# Nanobody replacements against UPF0473 protein B5E75_05090

Target, from Bacillota: MDVNKIKVIDDDGNELEFDVLFTFDSEDTGKKYVLYYDADDEDAQVYSSIYDDEGNLYPIETPDEWDMIEEVFNSFMAEDEE

Starting nanobody: QLQLVESGGGLVQAGGSLRLSCTASGFARIMGWFRQGPGKEREFVASIRSSDGSTYYADSVKGRFTISRDNAKNTLYLQMNSLKSEDTAVYYCAATNPLNYPYYDRESFYDYWGKGTRVTVSS

Backbone model:
């Protein structure tokens, strides 16, 4: 798999390709997270999923995980403001 | 995959009230209601953000409709008061999980959709 891109299946069964923004590991959850976006969308939304070593994606199911990911995302975006 | 199922639609007299429900199969950071009237495009009604409970409403429903959610049941509600004939529509539950979400009122912003529940307001 190209580590800069991932594939996601939408509700209609279409395969979409997204650019990876970054990944991180959490010792608290023991899971690996990927953040990604559609580079072709000028109003791109940033999404996140859990991923495994085989490149499979899994949904994030809890509010606490989402709060953690949002905090990491905001820190990443602040670093880019120089 | 998140599944959304609406209920609570029906026939109601103008000036009356109706409460819609939407049960989700899992957590969503943003949930909202859209509606499509006869011969019209689907339009935004209301949305709610789970992290801080912020709500947003279309001008046409402000003061009459209230969006809320029960996180324990993964259920979204729309309380509709002072109903008018122009509120007649199929109402759709919608949800999305992005980290940045600049456009609460665009249907393209929402990734998951229910089948809809019909509301008819008779005069």
């Amino acid at each position: 798999m190209d580590v800069n891109k991932i594939k996601v299946i939408d509700d209609d069964g279409n395969e979409l390709e997204f650019d990876v923004l970054f990944t991180f590991d959490s010792e608290d959850t023991g899971k690996k997270y990927v953040l990604y976006y559609d580079a072709d969308d000028e109003d791109a939304q940033v999404y996140s999923s859990i991923y495994d070593d085989e490149g499979n994606l899994y949904p994030i199911e809890t509010p606490d995980e989402w709060d953690m990911i949002e905090e990491v995302f905001n820190s990443f975006m602040a670093e880019d403001e120089e | 995959q998140l599944q959304l199922v609406e209920s609570g639609g029906g026939l109601v007299q103008a000036g009356g009230s109706l409460r819609l429900s939407c049960t989700a199969s899992g957590f969503a950071r943003i949930m909202g209601w859209f509606r499509q009237g006869p011969g019209k495009e689907r339009e935004f009604v209301a949305s709610i953000r789970s992290s801080d409970g912020s709500t947003y409403y279309a001008d046409s429903v402000k003061g009459r409709f209230t969006i809320s959610r029960d996180n324990a049941k993964n259920t979204l509600y729309l309380q509709m008061n002072s109903l008018k004939s122009e509120d007649t529509a199929v109402y759709y539950c919608a949800a999305t999980n992005p980290l940045n979400y600049p456009y609460y009122d665009r249907e393209s912003f929402y990734d998951y959709w229910g089948k809809g529940t019909r509301v008819t307001v008779s005069s």

The target site spans a helical face (P63, W66, D67, I69, E70, F73), strand residues (L35, Y47, S48) and loops that include D43 to V46 and I60 to T62. Numbering runs sequentially along each chain, without an antibody scheme.

All structures and outcomes here are computer predictions, not measurements. Each trial modifies the reference, the best design so far, and its replacements are kept only if it ranks better.

## CDR3 and the target's D43 to Y47 stretch

Problem 1. Binder N100 hydrogen-bonds to the backbone of target A44 and V46. What does N100Y do?

Solution. It ranks worse. No reliable pose emerges, so losing the amide's hydrogen bonds is only a possible explanation.

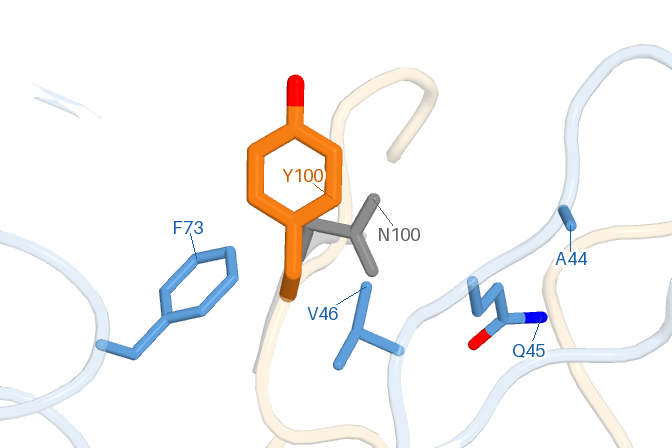
N100Y, with the old side chain gray, the new one orange, and target A44, Q45, V46 and F73 blue. Only one of the repeated predictions is pictured each time, with dashes for its possible hydrogen bonds; some don't hold up in repeat predictions, and the text doesn't count them.

Problem 2. Binder P98 rests against target Q45 and Y47, and binder F109 against Q45. How do P98S and F109L fare together?

Solution. The pair ranks far better and becomes the reference. S98 adds a hydrogen bond to Q45, and L109 also reaches target D43. Binder S51 and Y101 gain hydrogen bonds to target E70 and the D43 backbone, respectively. Serine's hydroxyl and flexibility may help, but neither replacement can be credited alone.

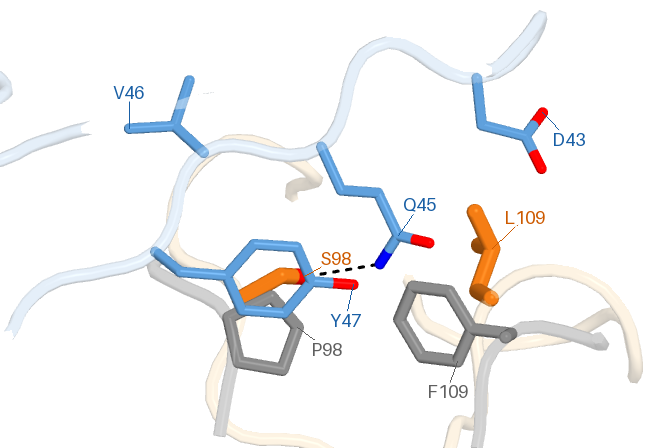
P98S and F109L beside target D43, Q45, V46 and Y47.

Problem 3. Binder L109 contacts target D43 and Q45, while binder D111 hydrogen-bonds to target Y47. What follows from L109Q and D111Y?

Solution. They are expected to reduce affinity greatly. Q109 only grazes Q45 and Y111 has no stable partner, so either lost attachment could be responsible.

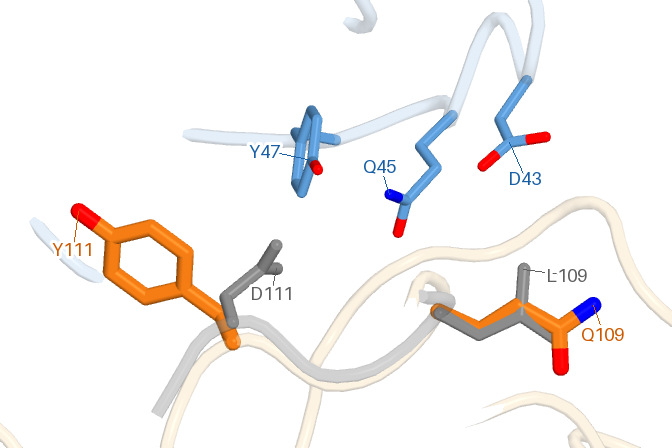
L109Q and D111Y beside target D43, Q45 and Y47.

## The target helix and neighbouring loops

Problem 4. Binder S51, in CDR2, hydrogen-bonds to target E70, and binder Y101 to the target's D43 backbone. How do S51T and Y101R compare?

Solution. The design underperforms in silico. T51 keeps its bond and adds target D67, whereas R101 makes no lasting contact despite the nearby acid. That makes arginine the likelier cause.

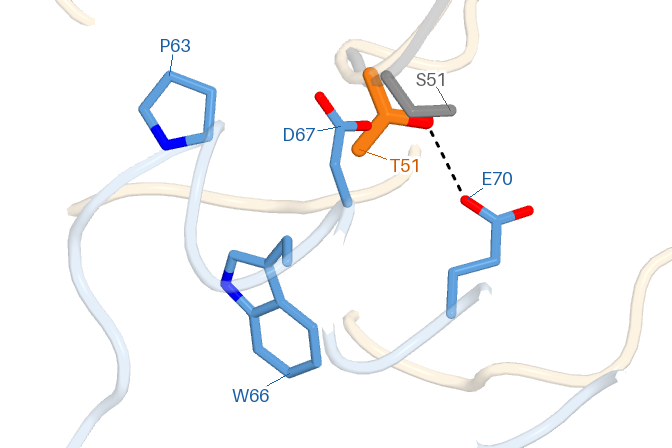
S51T beside target P63, W66, D67 and E70.

Problem 5. Binder N100 now touches target F73 while still bonding to the A44 and V46 backbone. What does N100Y do in this reference?

Solution. It ranks far worse. Y100 lies against those residues without the hydrogen bonds, and binder S51, S98 and Y101 lose theirs too. A bulky ring apparently cannot substitute for a small amide that pairs with backbone.

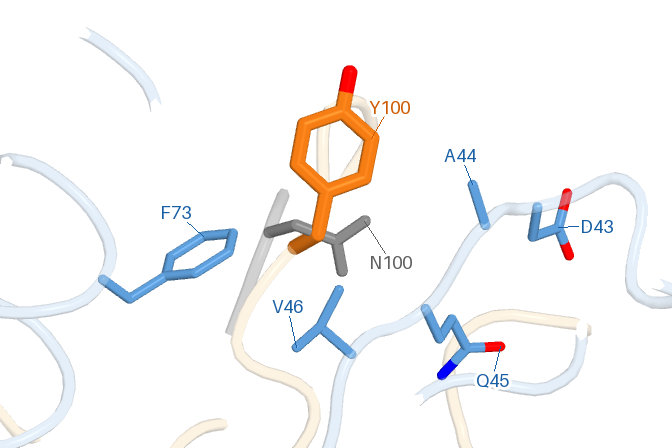
N100Y beside target D43 to V46 and F73.

Problem 6. Binder S98, N100 and D111 hydrogen-bond along target A44 to Y47. What is predicted for S98Y, N100R and D111Y?

Solution. This is a far poorer predicted binder. Its pose is too uncertain to interpret, though larger side chains could plausibly disrupt those bonds.

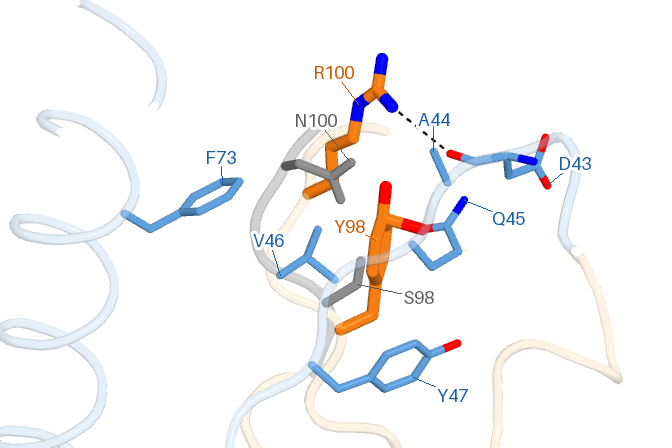
N100R and S98Y beside target D43 to Y47 and F73.

Problem 7. In CDR1, F27 touches target E61, P63 and W66, while R29 touches target W66 and forms a salt bridge with E70. How do F27W and R29K fare?

Solution. They rank far worse. W27 loses E61, K29 keeps the salt bridge but leaves W66, and binder S51 loses its E70 bond. Preserving aromaticity and charge seems insufficient here.

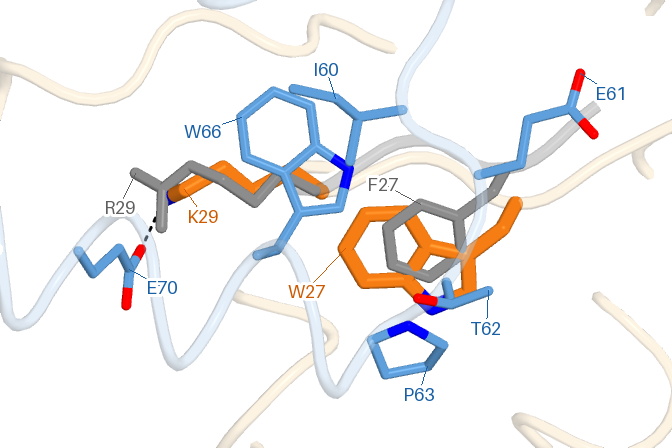
F27W and R29K beside target I60 to P63, W66 and E70.

Problem 8. Binder L99 nestles among target L35, V46, W66, I69, E70 and F73. Binder N97 touches target W66, and binder L109 touches target D43 and Q45. What do N97I, L99M and L109T do?

Solution. Predicted affinity falls sharply. I97 adds target Y47, M99 trades L35 for target S48, and T109 disengages. Binder F27 gains backbone hydrogen bonds but stops packing against W66, and binder Y101 and R106 lose their bonds to D43. The losses presumably outweigh the gains.

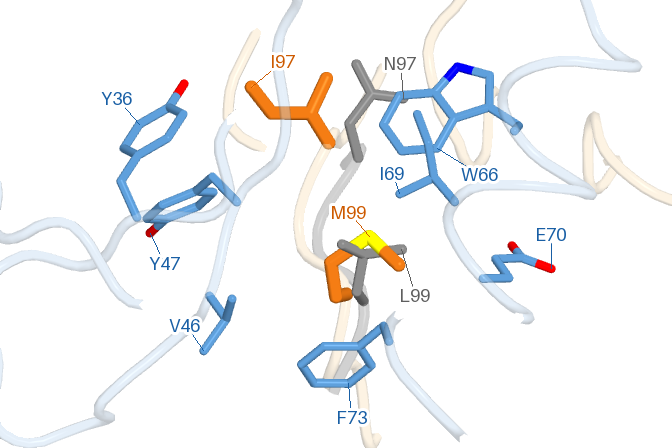
L99M and N97I with target residues including V46, Y47, W66 and F73.

## Around target P63 and W66

Problem 9. Binder S50, in CDR2, has no consistent target contact. Does S50A matter?

Solution. It ranks better and is carried forward. A50 only brushes target P63. A small nonpolar group may suit that spot, but so faint a contact explains little.

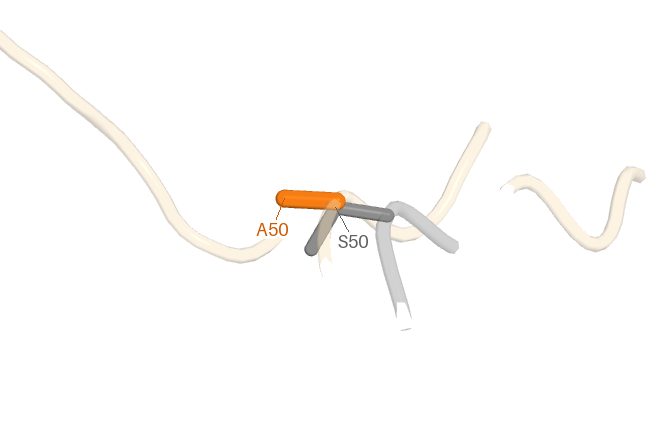
S50A, with no target residue near enough to draw.

Problem 10. Binder F27 lies against target E61, T62, P63 and W66. Binder P102 lacks a stable contact, and binder S108 hydrogen-bonds to target D43. How do F27M, P102L and S108T compare?

Solution. They outperform the reference in silico, and all are kept. M27 lies along E61 to P63, and its backbone hydrogen-bonds to W66. L102 stays unengaged, T108 keeps the D43 bond, and binder S98 leaves target Y47. Methionine's flexibility may help, although this trial cannot separate the replacements.

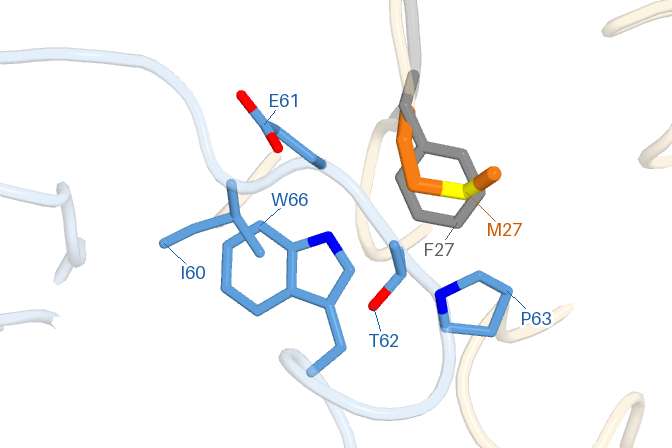
F27M beside target I60 to P63 and W66.

Problem 11. Binder A50 lightly touches target P63 and W66. What does A50L do?

Solution. It is expected to reduce affinity substantially. L50 contacts both more fully, but binder M27 loses target E61 and its bond to W66. The larger side chain probably crowds CDR1 out of position.

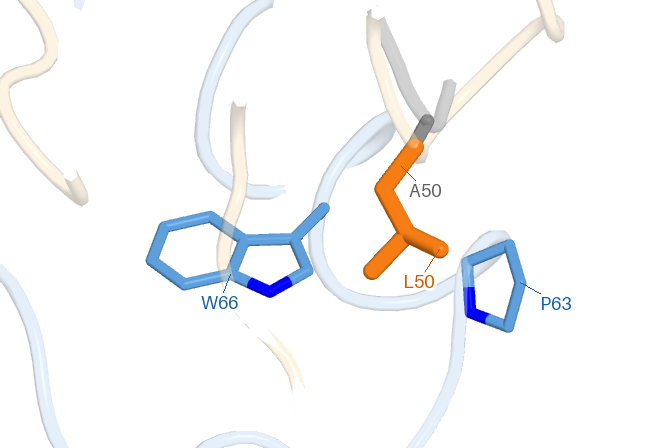
A50L beside target P63 and W66.

Problem 12. Binder M27 follows target E61 to P63 and bonds to W66. How does the reversal M27F fare?

Solution. It ranks far worse. F27 reaches only P63 and W66. Binder R49 gains a salt bridge to target E70, but binder R29 and S51 lose some packing against the helix. This isolated change favors methionine in the present background, perhaps because a flexible chain fits more easily beside its neighbours.

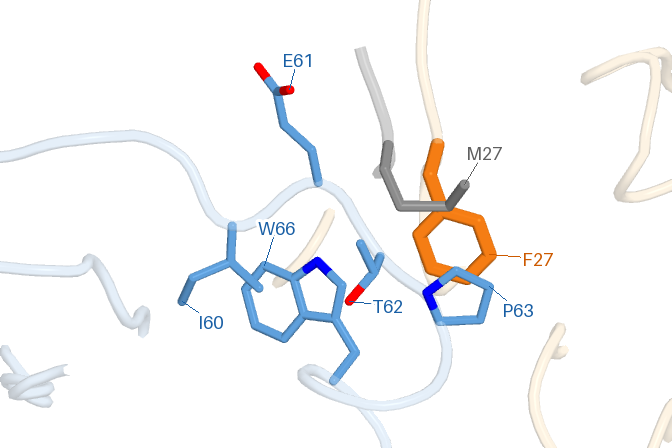
M27F beside target I60 to P63 and W66.

## The two flanks, at target Q45 and P63

Problem 13. Binder S98 hydrogen-bonds to target Q45, and binder R106 forms a salt bridge with target D43. What follows from S98Y and R106N?

Solution. The result is a much poorer predicted binder. Y98 touches Q45 without bonding, N106 disengages, and binder Y101 and T108 lose their D43 bonds. These polar interactions appear to depend on one another.

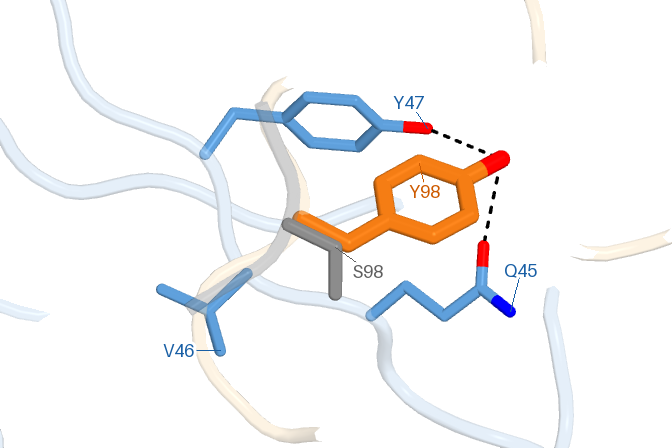
S98Y beside target Q45, V46 and Y47.

Problem 14. Binder M27 contacts target E61, T62, P63 and W66. What does M27W do?

Solution. It underperforms heavily in silico. W27 retains only packing against P63 and W66, while binder S51 loses target W66 and D67. As with phenylalanine, a rigid ring seems to follow this surface less well.

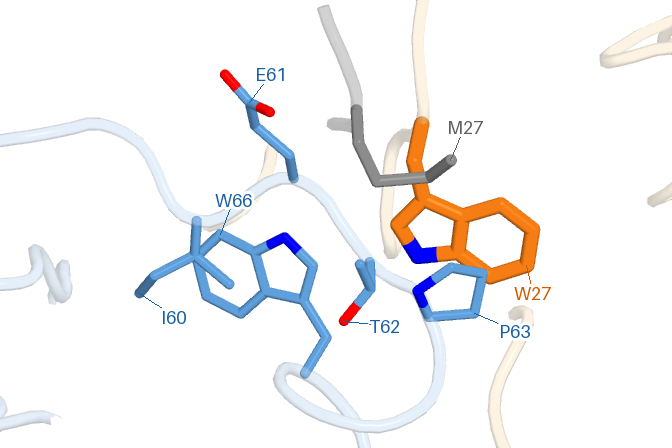
M27W beside target I60 to P63 and W66.

Problem 15. Binder N97 touches target W66, while binder S98 and Y101 hydrogen-bond to target Q45 and the D43 backbone, respectively. How do N97I, S98F and Y101F compare?

Solution. They rank far worse. I97 and F98 both reach target Y47, but the hydrogen bonds disappear, as do the links from binder R106 and T108 to D43. Extra hydrophobic contact apparently cannot repay the loss of the hydroxyls.

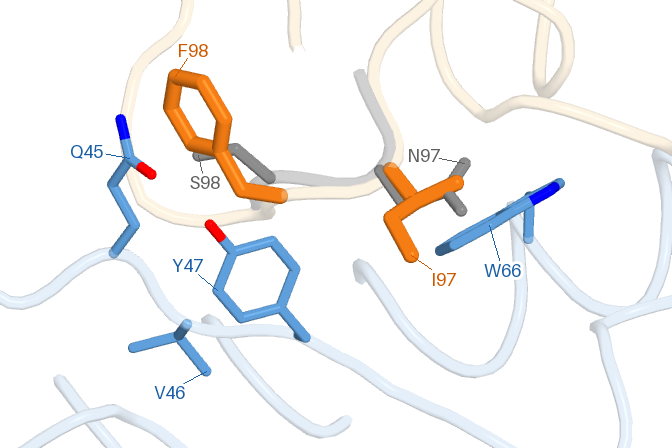
S98F and N97I beside target Q45, V46, Y47 and W66.

Problem 16. Binder M27 lines target E61 to P63, binder N100 bonds to the target's A44 and V46 backbone, and binder L109 touches target D43 and Q45. What do M27F, N100D and L109W do?

Solution. Expected affinity drops steeply. F27 again loses E61 and T62, D100 makes only glancing contact, and W109 exchanges D43 for a backbone hydrogen bond to Q45. Aspartate lacks asparagine's side-chain donor, which probably hurts, but M27F alone already causes a large decline.

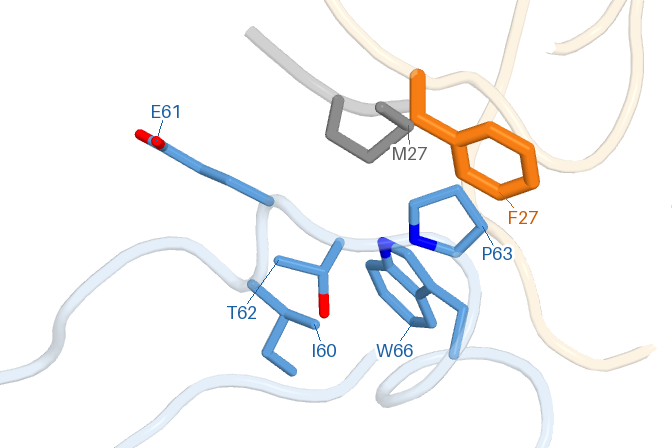
M27F beside target I60 to P63 and W66.

Problem 17. Binder Y101 and T108 both hydrogen-bond to target D43. How do Y101T and T108S fare?

Solution. The pair ranks worse. Neither new residue holds a contact, and binder R106 and L109 also lose D43. Both replacements retain a hydroxyl, suggesting that its reach and placement matter.

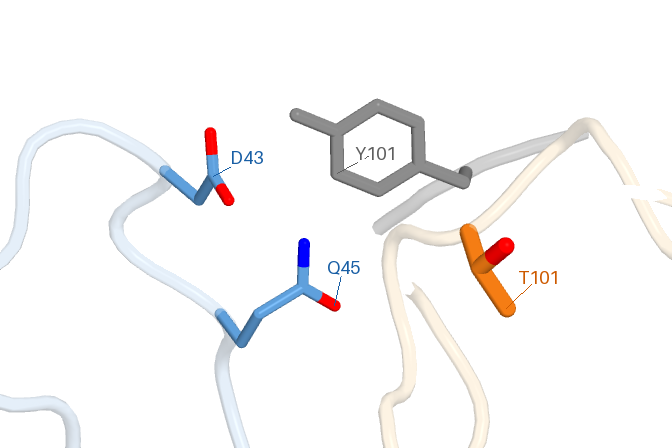
Y101T beside target D43 and Q45.

## The whole interface

The best design comes from trial 10 and ranks far better than the start, with a confidently predicted interface. It carries F27M, S50A, P98S, P102L, S108T and F109L.

Final nanobody: QLQLVESGGGLVQAGGSLRLSCTASGMARIMGWFRQGPGKEREFVASIRASDGSTYYADSVKGRFTISRDNAKNTLYLQMNSLKSEDTAVYYCAATNSLNYLYYDRETLYDYWGKGTRVTVSS

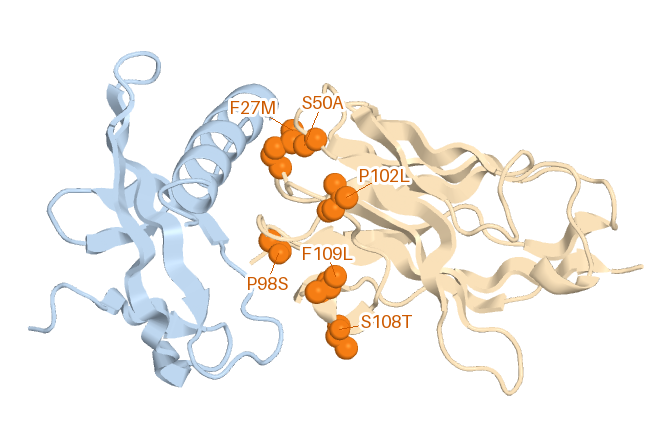
The final complex, with the target pale blue, the binder pale orange and the side chains changed from the start as orange spheres.

At the centre, the predictions favor binder L99 in the hydrophobic patch between target V46 and the helix, with N100 offering an amide to the target backbone. Along target D43 to Y47, they favor well-placed polar groups on the binder: hydroxyls at S98, Y101 and T108, a positive charge at R106 and a carboxylate at D111, with L109 packed alongside. Most of these were changed only in combination, so their individual weights are uncertain.

Near the target helix, the favored binder has a flexible M27, a small A50, N97 against target W66, and R29 and S51 engaging target E70. The predictions argue against aromatic rings at binder positions 27, 98 and 100, extra bulk at 50, and added packing that costs the hydrogen bonds around target D43 and Q45.